User: The target is a transcriptional regulator of the Lrp/AsnC family from an unclassified Novosphingobium, possibly just one domain of it. The binder is a 78-residue minibinder.

Target: MARHKRLEKLGVITGYRTEIALALIRPSIRVMIEMRLARHSTDDFRHLEMLLREDNRVLEAAEISGKMDYYASLCLRDMNELRDFIDNLTGKAPVIEAVNSFVVLHMAKSPIVPPLE

Starting binder: MRFRSDENGVEVVTDSDELANRIVKVLLDFYDEKGDAIGPIEIRLNKEGELIISAEYKPGIDEASRKELVSLVLKELL

Computed backbone of the complex, before any changes:
Amino acid sequence: MARHKRLEKLGVITGYRTEIALALIRPSIRVMIEMRLARHSTDDFRHLEMLLREDNRVLEAAEISGKMDYYASLCLRDMNELRDFIDNLTGKAPVIEAVNSFVVLHMAKSPIVPPLE
Amino acid sequence: MRFRSDENGVEVVTDSDELANRIVKVLLDFYDEKGDAIGPIEIRLNKEGELIISAEYKPGIDEASRKELVSLVLKELL
């Protein structure tokens, strides 16, 4: 029991330490984006997902239901990086027809790993 | 560069990333100082390559706070 719980805590602590270290090393803003796609083919979603997965500025991303199709949470230095991110993403995935970005005002709860128990 | 304000909020349109950074800082600092006076800060990029930075006032914001925010934003534009 105790040894197993200890190993799990060490893994979680390492993950959280990495996220905290990024924020402490450089100024950053958290931005959430919503994207609408012009069409909803499987290939278009796979391509978008690959681009988001490969960009280290993306902290999480998911397909959503509703008027927008995809969401991503970003950690960026400034508006220069936001412009670069949007231009690069829409240039590589022209299926994206709209991008709305929202600056995170306050993080009430940080993303966490689901409980292991 | 364009600036608009009305009873619902403020909007700045600029192709300058430096100005955009200063405007976002003003909006975030205002949020930190005034609590719930403003809500969403939205940023869009138009076809002309301009950033559209907007902030909405929360219901119940007083006129003095609206005028203060406009003044802070205008100061960065000058």

Where is the site?

Advisor: It spans a target helix bearing Met79, Asn80, Leu82, Arg83, Ile86 and Asp87, a strand from Val99 to Val103, and loop residues including Asp78, Leu105 and His106. The binder meets it with its first helix and its third and fourth strands. All structures here are computed, not measured, as is every verdict on whether an edit helps, hurts or preserves binding. Each variant is made from the incumbent, the best design so far, and compared with it.

User: Say whether changing the binder's leucine 51 to phenylalanine raises predicted binding.

Advisor: It does. Leu51, on the fourth strand, touches only the target's Arg83, whereas Phe51 also reaches Met79 and Leu82. The ring probably fills hydrophobic space against the target helix that leucine leaves open. This variant becomes the incumbent.

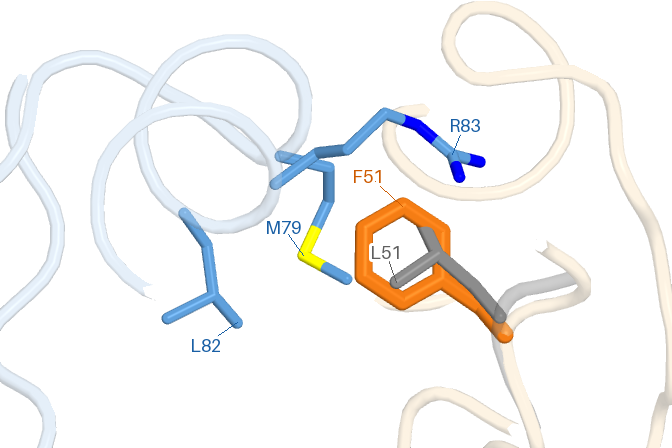
Leucine 51 to phenylalanine, with the old side chain gray, the new one orange, and target Met79, Leu82 and Arg83 blue. Each close-up shows one of several predicted models, with close polar atoms joined by dashes; the description keeps to bonds found in a majority of the models.

User: Would aspartate 17 to glutamate, with glutamate 42 to tyrosine, be expected to raise or lower binding?

Advisor: Lower it sharply, most likely, and no reliable complex is predicted. In the incumbent, Asp17 on the first helix hydrogen-bonds to target Asn80 and forms a salt bridge with Arg83, while Glu42 on the third strand lies against target Phe102. A longer acid might misplace the charge, or tyrosine might crowd Phe102, but the effects cannot be separated.

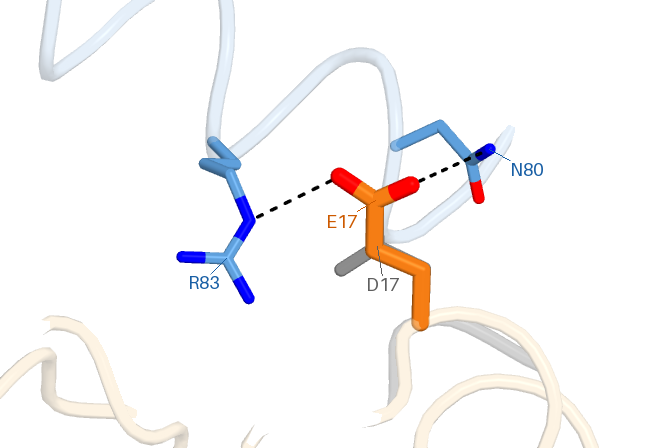
Aspartate 17 to glutamate, with target Asn80 and Arg83.

User: Can leucine 45 to tyrosine be regarded as beneficial for engaging the target?

Advisor: No, it is predicted to be detrimental. Leu45, on the third strand, rests against target Arg83 and Ile86. Tyrosine keeps both, reaches Asp87, and hydrogen-bonds to Arg83 and Asp87. The added contacts do not explain the loss, though the bulkier, more polar side chain may fit less comfortably.

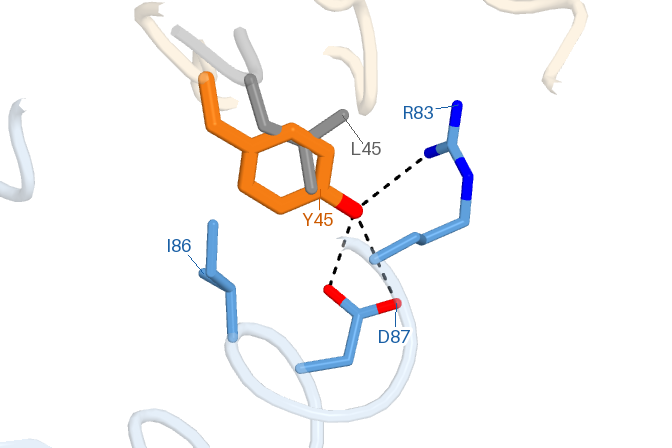
Leucine 45 to tyrosine, with target Arg83, Ile86 and Asp87.

User: Is the isoleucine 43 to arginine variant a weaker or stronger partner?

Advisor: Much weaker, the prediction suggests, with no dependable binding pose. Ile43 sits among target Met79, Leu82 and Val103, and its backbone pairs with Ser101. Arginine would bring a charge into that hydrophobic cluster, where giving up its water is probably too costly.

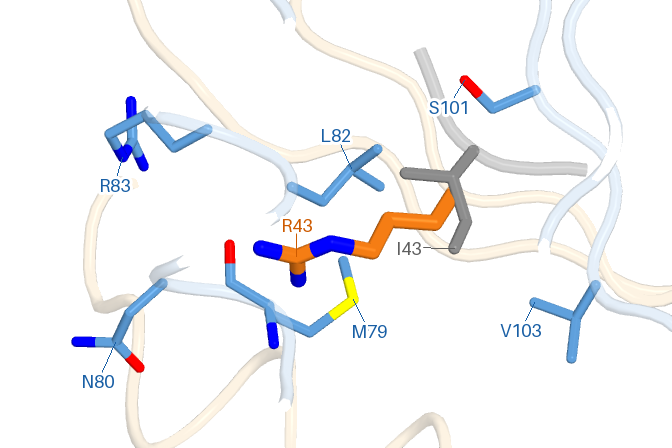
Isoleucine 43 to arginine, overlaid on the earlier design's pose, with target Met79, Leu82, Ser101 and Val103.

User: Does the variant with leucine 45 to valine and phenylalanine 51 to tryptophan show enhanced affinity over the incumbent?

Advisor: No, predicted affinity is greatly diminished, and the binder has no trustworthy placement. Both original side chains lie on the target helix and share Arg83. Valine may fall short of it while tryptophan crowds it, but either could be responsible.

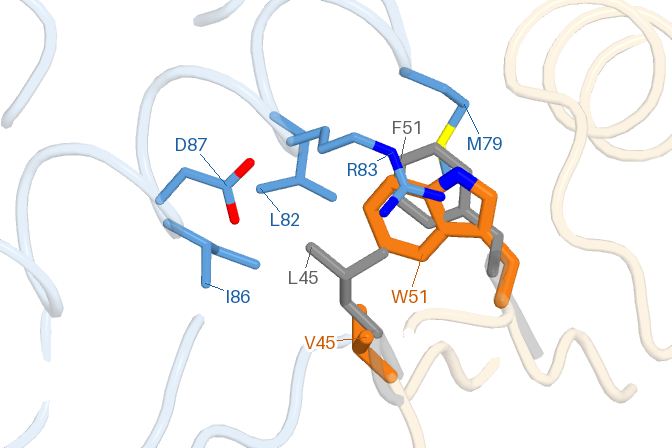
Leucine 45 to valine and phenylalanine 51 to tryptophan, with target Met79, Leu82, Arg83, Ile86 and Asp87.

User: Say whether asparagine 21 to leucine, with leucine 45 to tyrosine, raises binding.

Advisor: It doesn't; predicted binding falls steeply, leaving no convincing complex. Asn21, on the first helix, hydrogen-bonds to target Asn80 and the backbone of Met79, which a leucine side chain cannot do. Tyr45 alone costs less than this pair, so Leu21 seems to add damage, at least in its company.

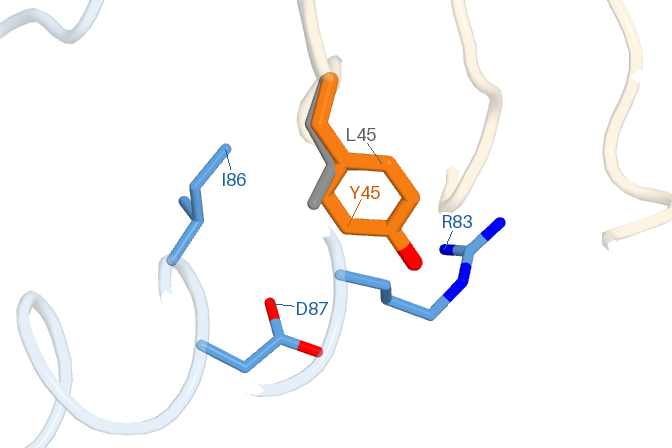
Leucine 45 to tyrosine, overlaid on the earlier design's pose, with target Arg83, Ile86 and Asp87.

User: Relative to the incumbent, would proline 40 to glutamate be expected to raise or lower binding?

Advisor: Raise it, most likely. Pro40, on the third strand, has no consistent contact with the target, while Glu40 lies against its Phe102. The gain may come from that packing, or from relieving proline's constraint just before binder Ile41, whose backbone pairs with target Val103. The incumbent now carries Glu40 and Phe51.

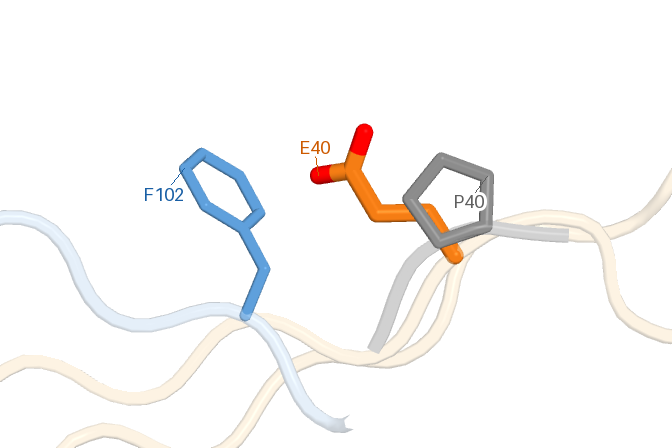
Proline 40 to glutamate, with target Phe102.

User: Can isoleucine 53 to aspartate be regarded as beneficial?

Advisor: No, it is computed to be highly detrimental, and the pose becomes uncertain. Ile53, on the fourth strand, only grazes target Met79, so lost contact explains little. It may instead support the binder's own core, where aspartate would be poorly accommodated.

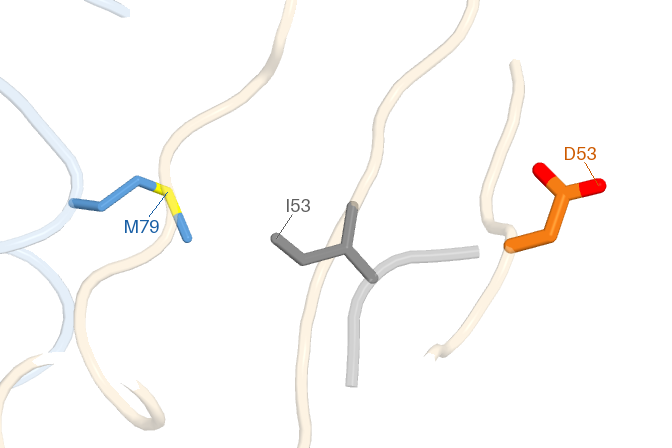
Isoleucine 53 to aspartate, overlaid on the earlier design's pose, with target Met79.

User: Is the asparagine 21 to serine variant a weaker or stronger partner?

Advisor: Apparently neither, in the model. Serine loses the hydrogen bond to target Asn80 but still touches Met79 and bonds to its backbone. That suggests the Asn80 bond is dispensable. The incumbent keeps Asn21.

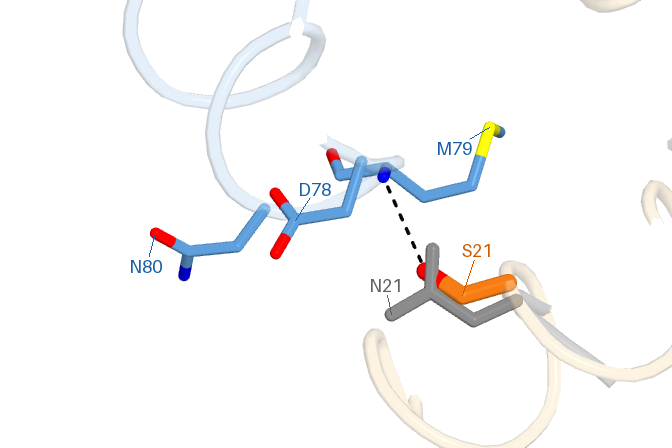
Asparagine 21 to serine, with target Asp78, Met79 and Asn80.

User: Does glutamate 40 to proline, with phenylalanine 51 to tryptophan, enhance affinity?

Advisor: No, expected affinity is much diminished. Restoring proline removes a contact with target Phe102 and undoes an earlier gain. Trp51 keeps target Met79, Leu82 and Arg83 and adds Ile86, yet does not compensate. Both tryptophan variants fare badly, hinting that the ring is too large, though each has a second edit.

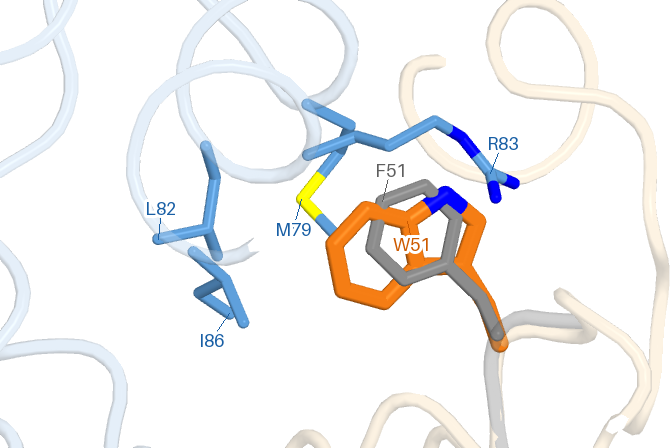
Phenylalanine 51 to tryptophan, with target Met79, Leu82, Arg83 and Ile86.

User: Say whether alanine 20 to phenylalanine, with leucine 45 to methionine, raises binding.

Advisor: It doesn't; it lowers predicted binding heavily, and no clear pose emerges. Ala20, on the first helix, already touches target Met79, so a ring may have no room. Methionine could also fit target Arg83 and Ile86 less snugly than leucine. The blame cannot be divided.

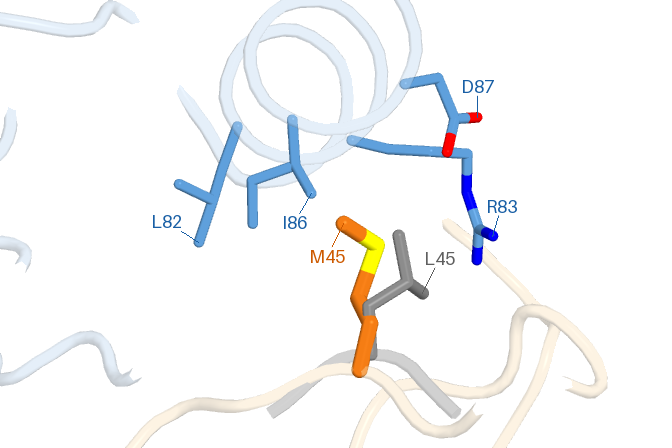
Leucine 45 to methionine, overlaid on the earlier design's pose, with target Leu82, Arg83, Ile86 and Asp87.

User: Would glycine 60 to asparagine be expected to raise or lower binding?

Advisor: Neither; it would likely leave binding unchanged. This binder loop position makes no lasting target contact with either residue, and the incumbent stands.

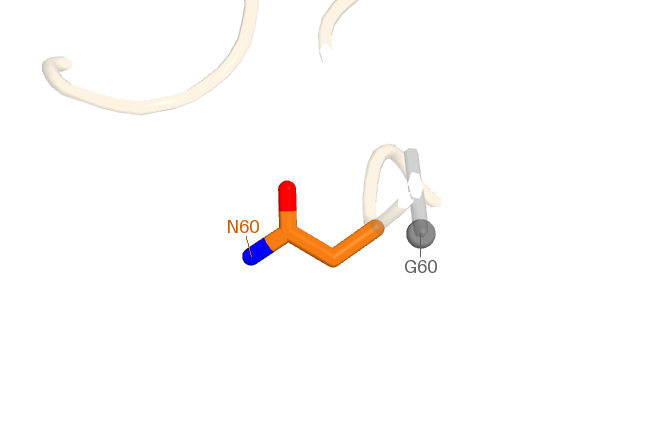
Glycine 60 to asparagine, with no target residue near enough to draw.

User: Can asparagine 21 to aspartate, with glutamate 40 to leucine, be regarded as beneficial?

Advisor: No, the pair is predicted to be inconsequential. Asp21 keeps the bond to the target's Met79 backbone, loses the one to Asn80, and sits against the like-charged Asp78. Leu40 touches target Phe102 as glutamate does. Elsewhere, binder Leu28 gains contact with target Leu105, and binder Asp17 loses its packing against Arg83. Position 40 may not need a charge, although opposing effects could cancel. Neither edit is kept.

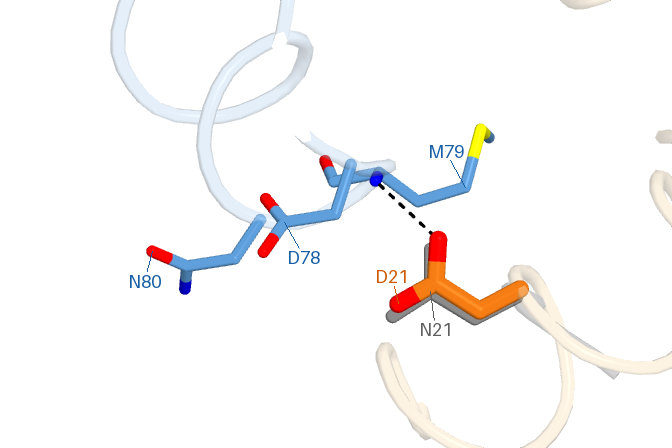
Asparagine 21 to aspartate, with target Asp78, Met79 and Asn80.

User: Is the variant with asparagine 21 to valine and glutamate 42 to histidine a weaker or stronger partner?

Advisor: Far weaker, it appears from the modelling, which finds no secure pose. Valine's side chain cannot bond to the target's Met79 backbone as asparagine, serine and aspartate do. That fits the leucine result, but histidine also changes the contact with target Phe102, so the cause stays open.

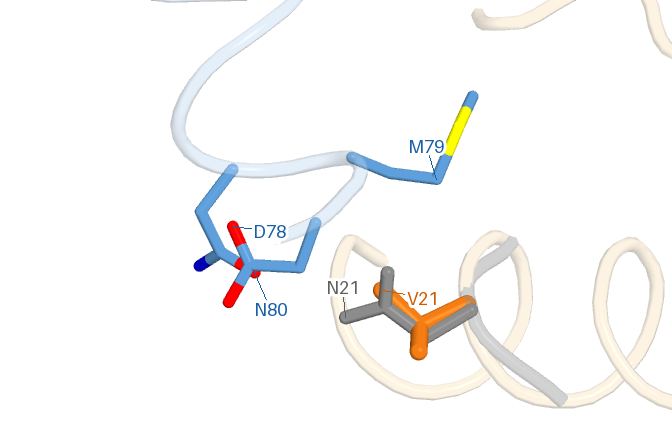
Asparagine 21 to valine, overlaid on the earlier design's pose, with target Asp78, Met79 and Asn80.

User: Does the leucine 28 to tyrosine variant show enhanced affinity over the incumbent?

Advisor: No, modelled affinity is diminished. Leu28, on the first helix, packs against target Val103. Tyrosine gives that up to touch Leu105 and hydrogen-bond to its backbone. The new polar bond seemingly does not repay the lost hydrophobic fit.

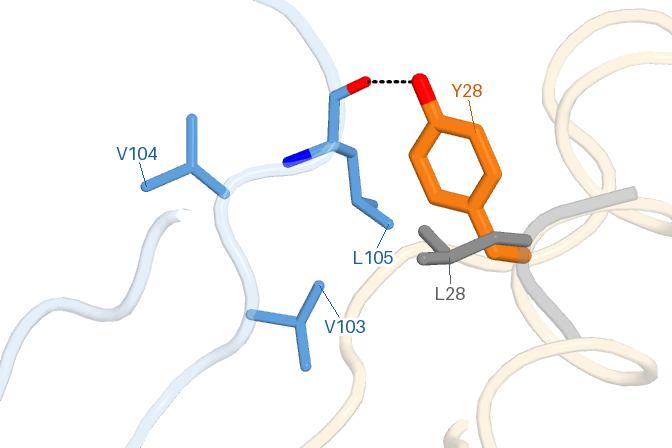
Leucine 28 to tyrosine, with target Val103, Val104 and Leu105.

User: Say whether aspartate 15 to arginine, with asparagine 21 to aspartate, raises binding.

Advisor: It doesn't; predicted binding is flat. Asp15, in a binder loop, only brushes target Arg83, while Arg15 hydrogen-bonds to it through its own backbone. Asp21 again trades the bond to target Asn80 for a place near Asp78's negative charge, and holds on to the Met79 backbone. The incumbent is unchanged.

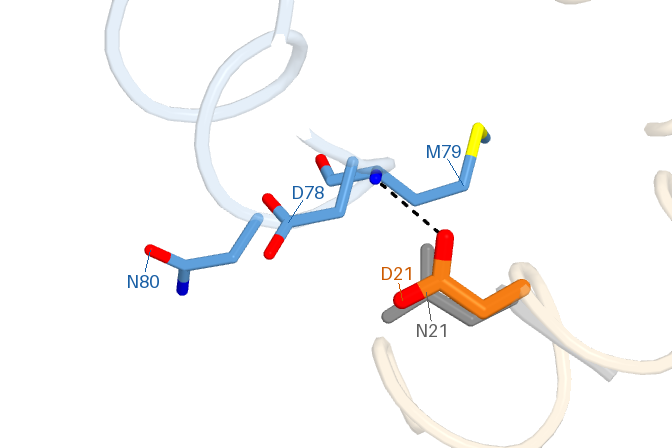
Asparagine 21 to aspartate, with target Asp78, Met79 and Asn80.

User: Would aspartate 17 to phenylalanine, with isoleucine 43 to valine, be expected to raise or lower binding?

Advisor: Lower it greatly, most likely, with no credible complex predicted. Phenylalanine cannot form Asp17's salt bridge with target Arg83 or its hydrogen bond to Asn80. Valine offers one carbon fewer to target Met79, Leu82 and Val103. Either loss could matter.

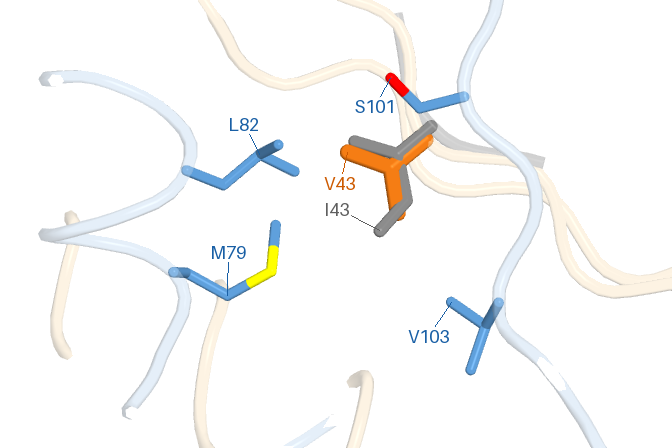
Isoleucine 43 to valine, overlaid on the earlier design's pose, with target Met79, Leu82, Ser101 and Val103.

User: Can isoleucine 41 to valine, with leucine 45 to valine, be regarded as beneficial?

Advisor: No, the pair is predicted to be very detrimental. Val41 retains the backbone bond to target Val103 and the packing with Val103 and Leu105, but Val45 scarcely reaches Arg83 and Ile86. Binder Asp17 also stops packing against Arg83, and binder Phe51 loses Leu82. The loosening along the target helix points toward position 45, without clearing Val41.

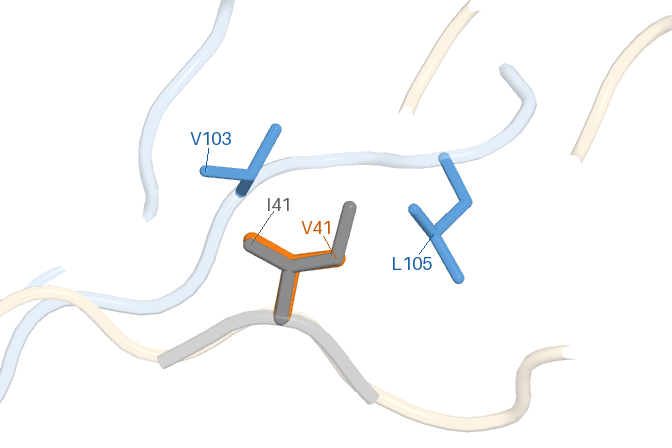
Isoleucine 41 to valine, with target Val103 and Leu105.

User: Is the variant with glutamate 42 to lysine and aspartate 62 to serine a weaker or stronger partner?

Advisor: Stronger, it appears from the prediction. Lys42 keeps the contact with target Phe102 and extends to Asn100, while binder loop position 62 has no regular target contact before or after. Lysine's longer reach is a plausible cause, but neither edit is tested alone, and both make the binder less negative. Both pass into the incumbent.

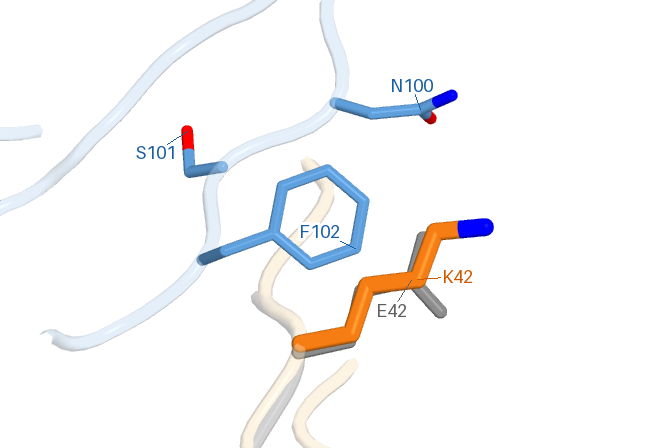
Glutamate 42 to lysine, with target Asn100, Ser101 and Phe102.

User: Which design is best overall?

Advisor: That one, carrying Glu40, Lys42, Phe51 and Ser62. It is predicted to bind far better than the start, with a confidently modelled interface.

Final binder: MRFRSDENGVEVVTDSDELANRIVKVLLDFYDEKGDAIGEIKIRLNKEGEFIISAEYKPGISEASRKELVSLVLKELL

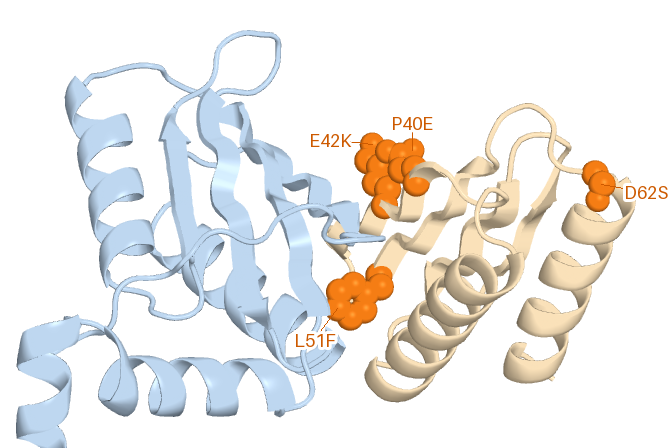
The whole final complex, with the target pale blue, the binder pale orange, and side chains that differ from the start as orange spheres.

User: What does this target want from a binder?

Advisor: The predictions favor a strand that pairs with the target's own, through backbone bonds from binder Ile41 to Val103 and binder Ile43 to Ser101. Beside it they favor well-sized hydrophobic side chains. Binder Ile43 and Phe51 cover target Met79 and Leu82, with Ala20 and Val24 also on Met79. Binder Leu45 meets target Arg83 and Ile86, and Leu28 meets Val103.

Among polar contacts, the best design keeps binder Asp17 paired with target Arg83, though that residue is never edited alone. Binder position 21 seems to suit a small polar side chain that bonds to the Met79 backbone. Around target Phe102, the predictions favor glutamate or perhaps leucine over proline at binder position 40 and, tentatively, lysine at 42.

They disfavor arginine at 43, aspartate at 53 and tyrosine at 28 or 45. On the weaker evidence of paired edits, they also disfavor tryptophan at 51, valine at 45, a ring at 20 and nonpolar residues at 21. Here, an added hydrogen bond is no substitute for a good hydrophobic fit in the predictions.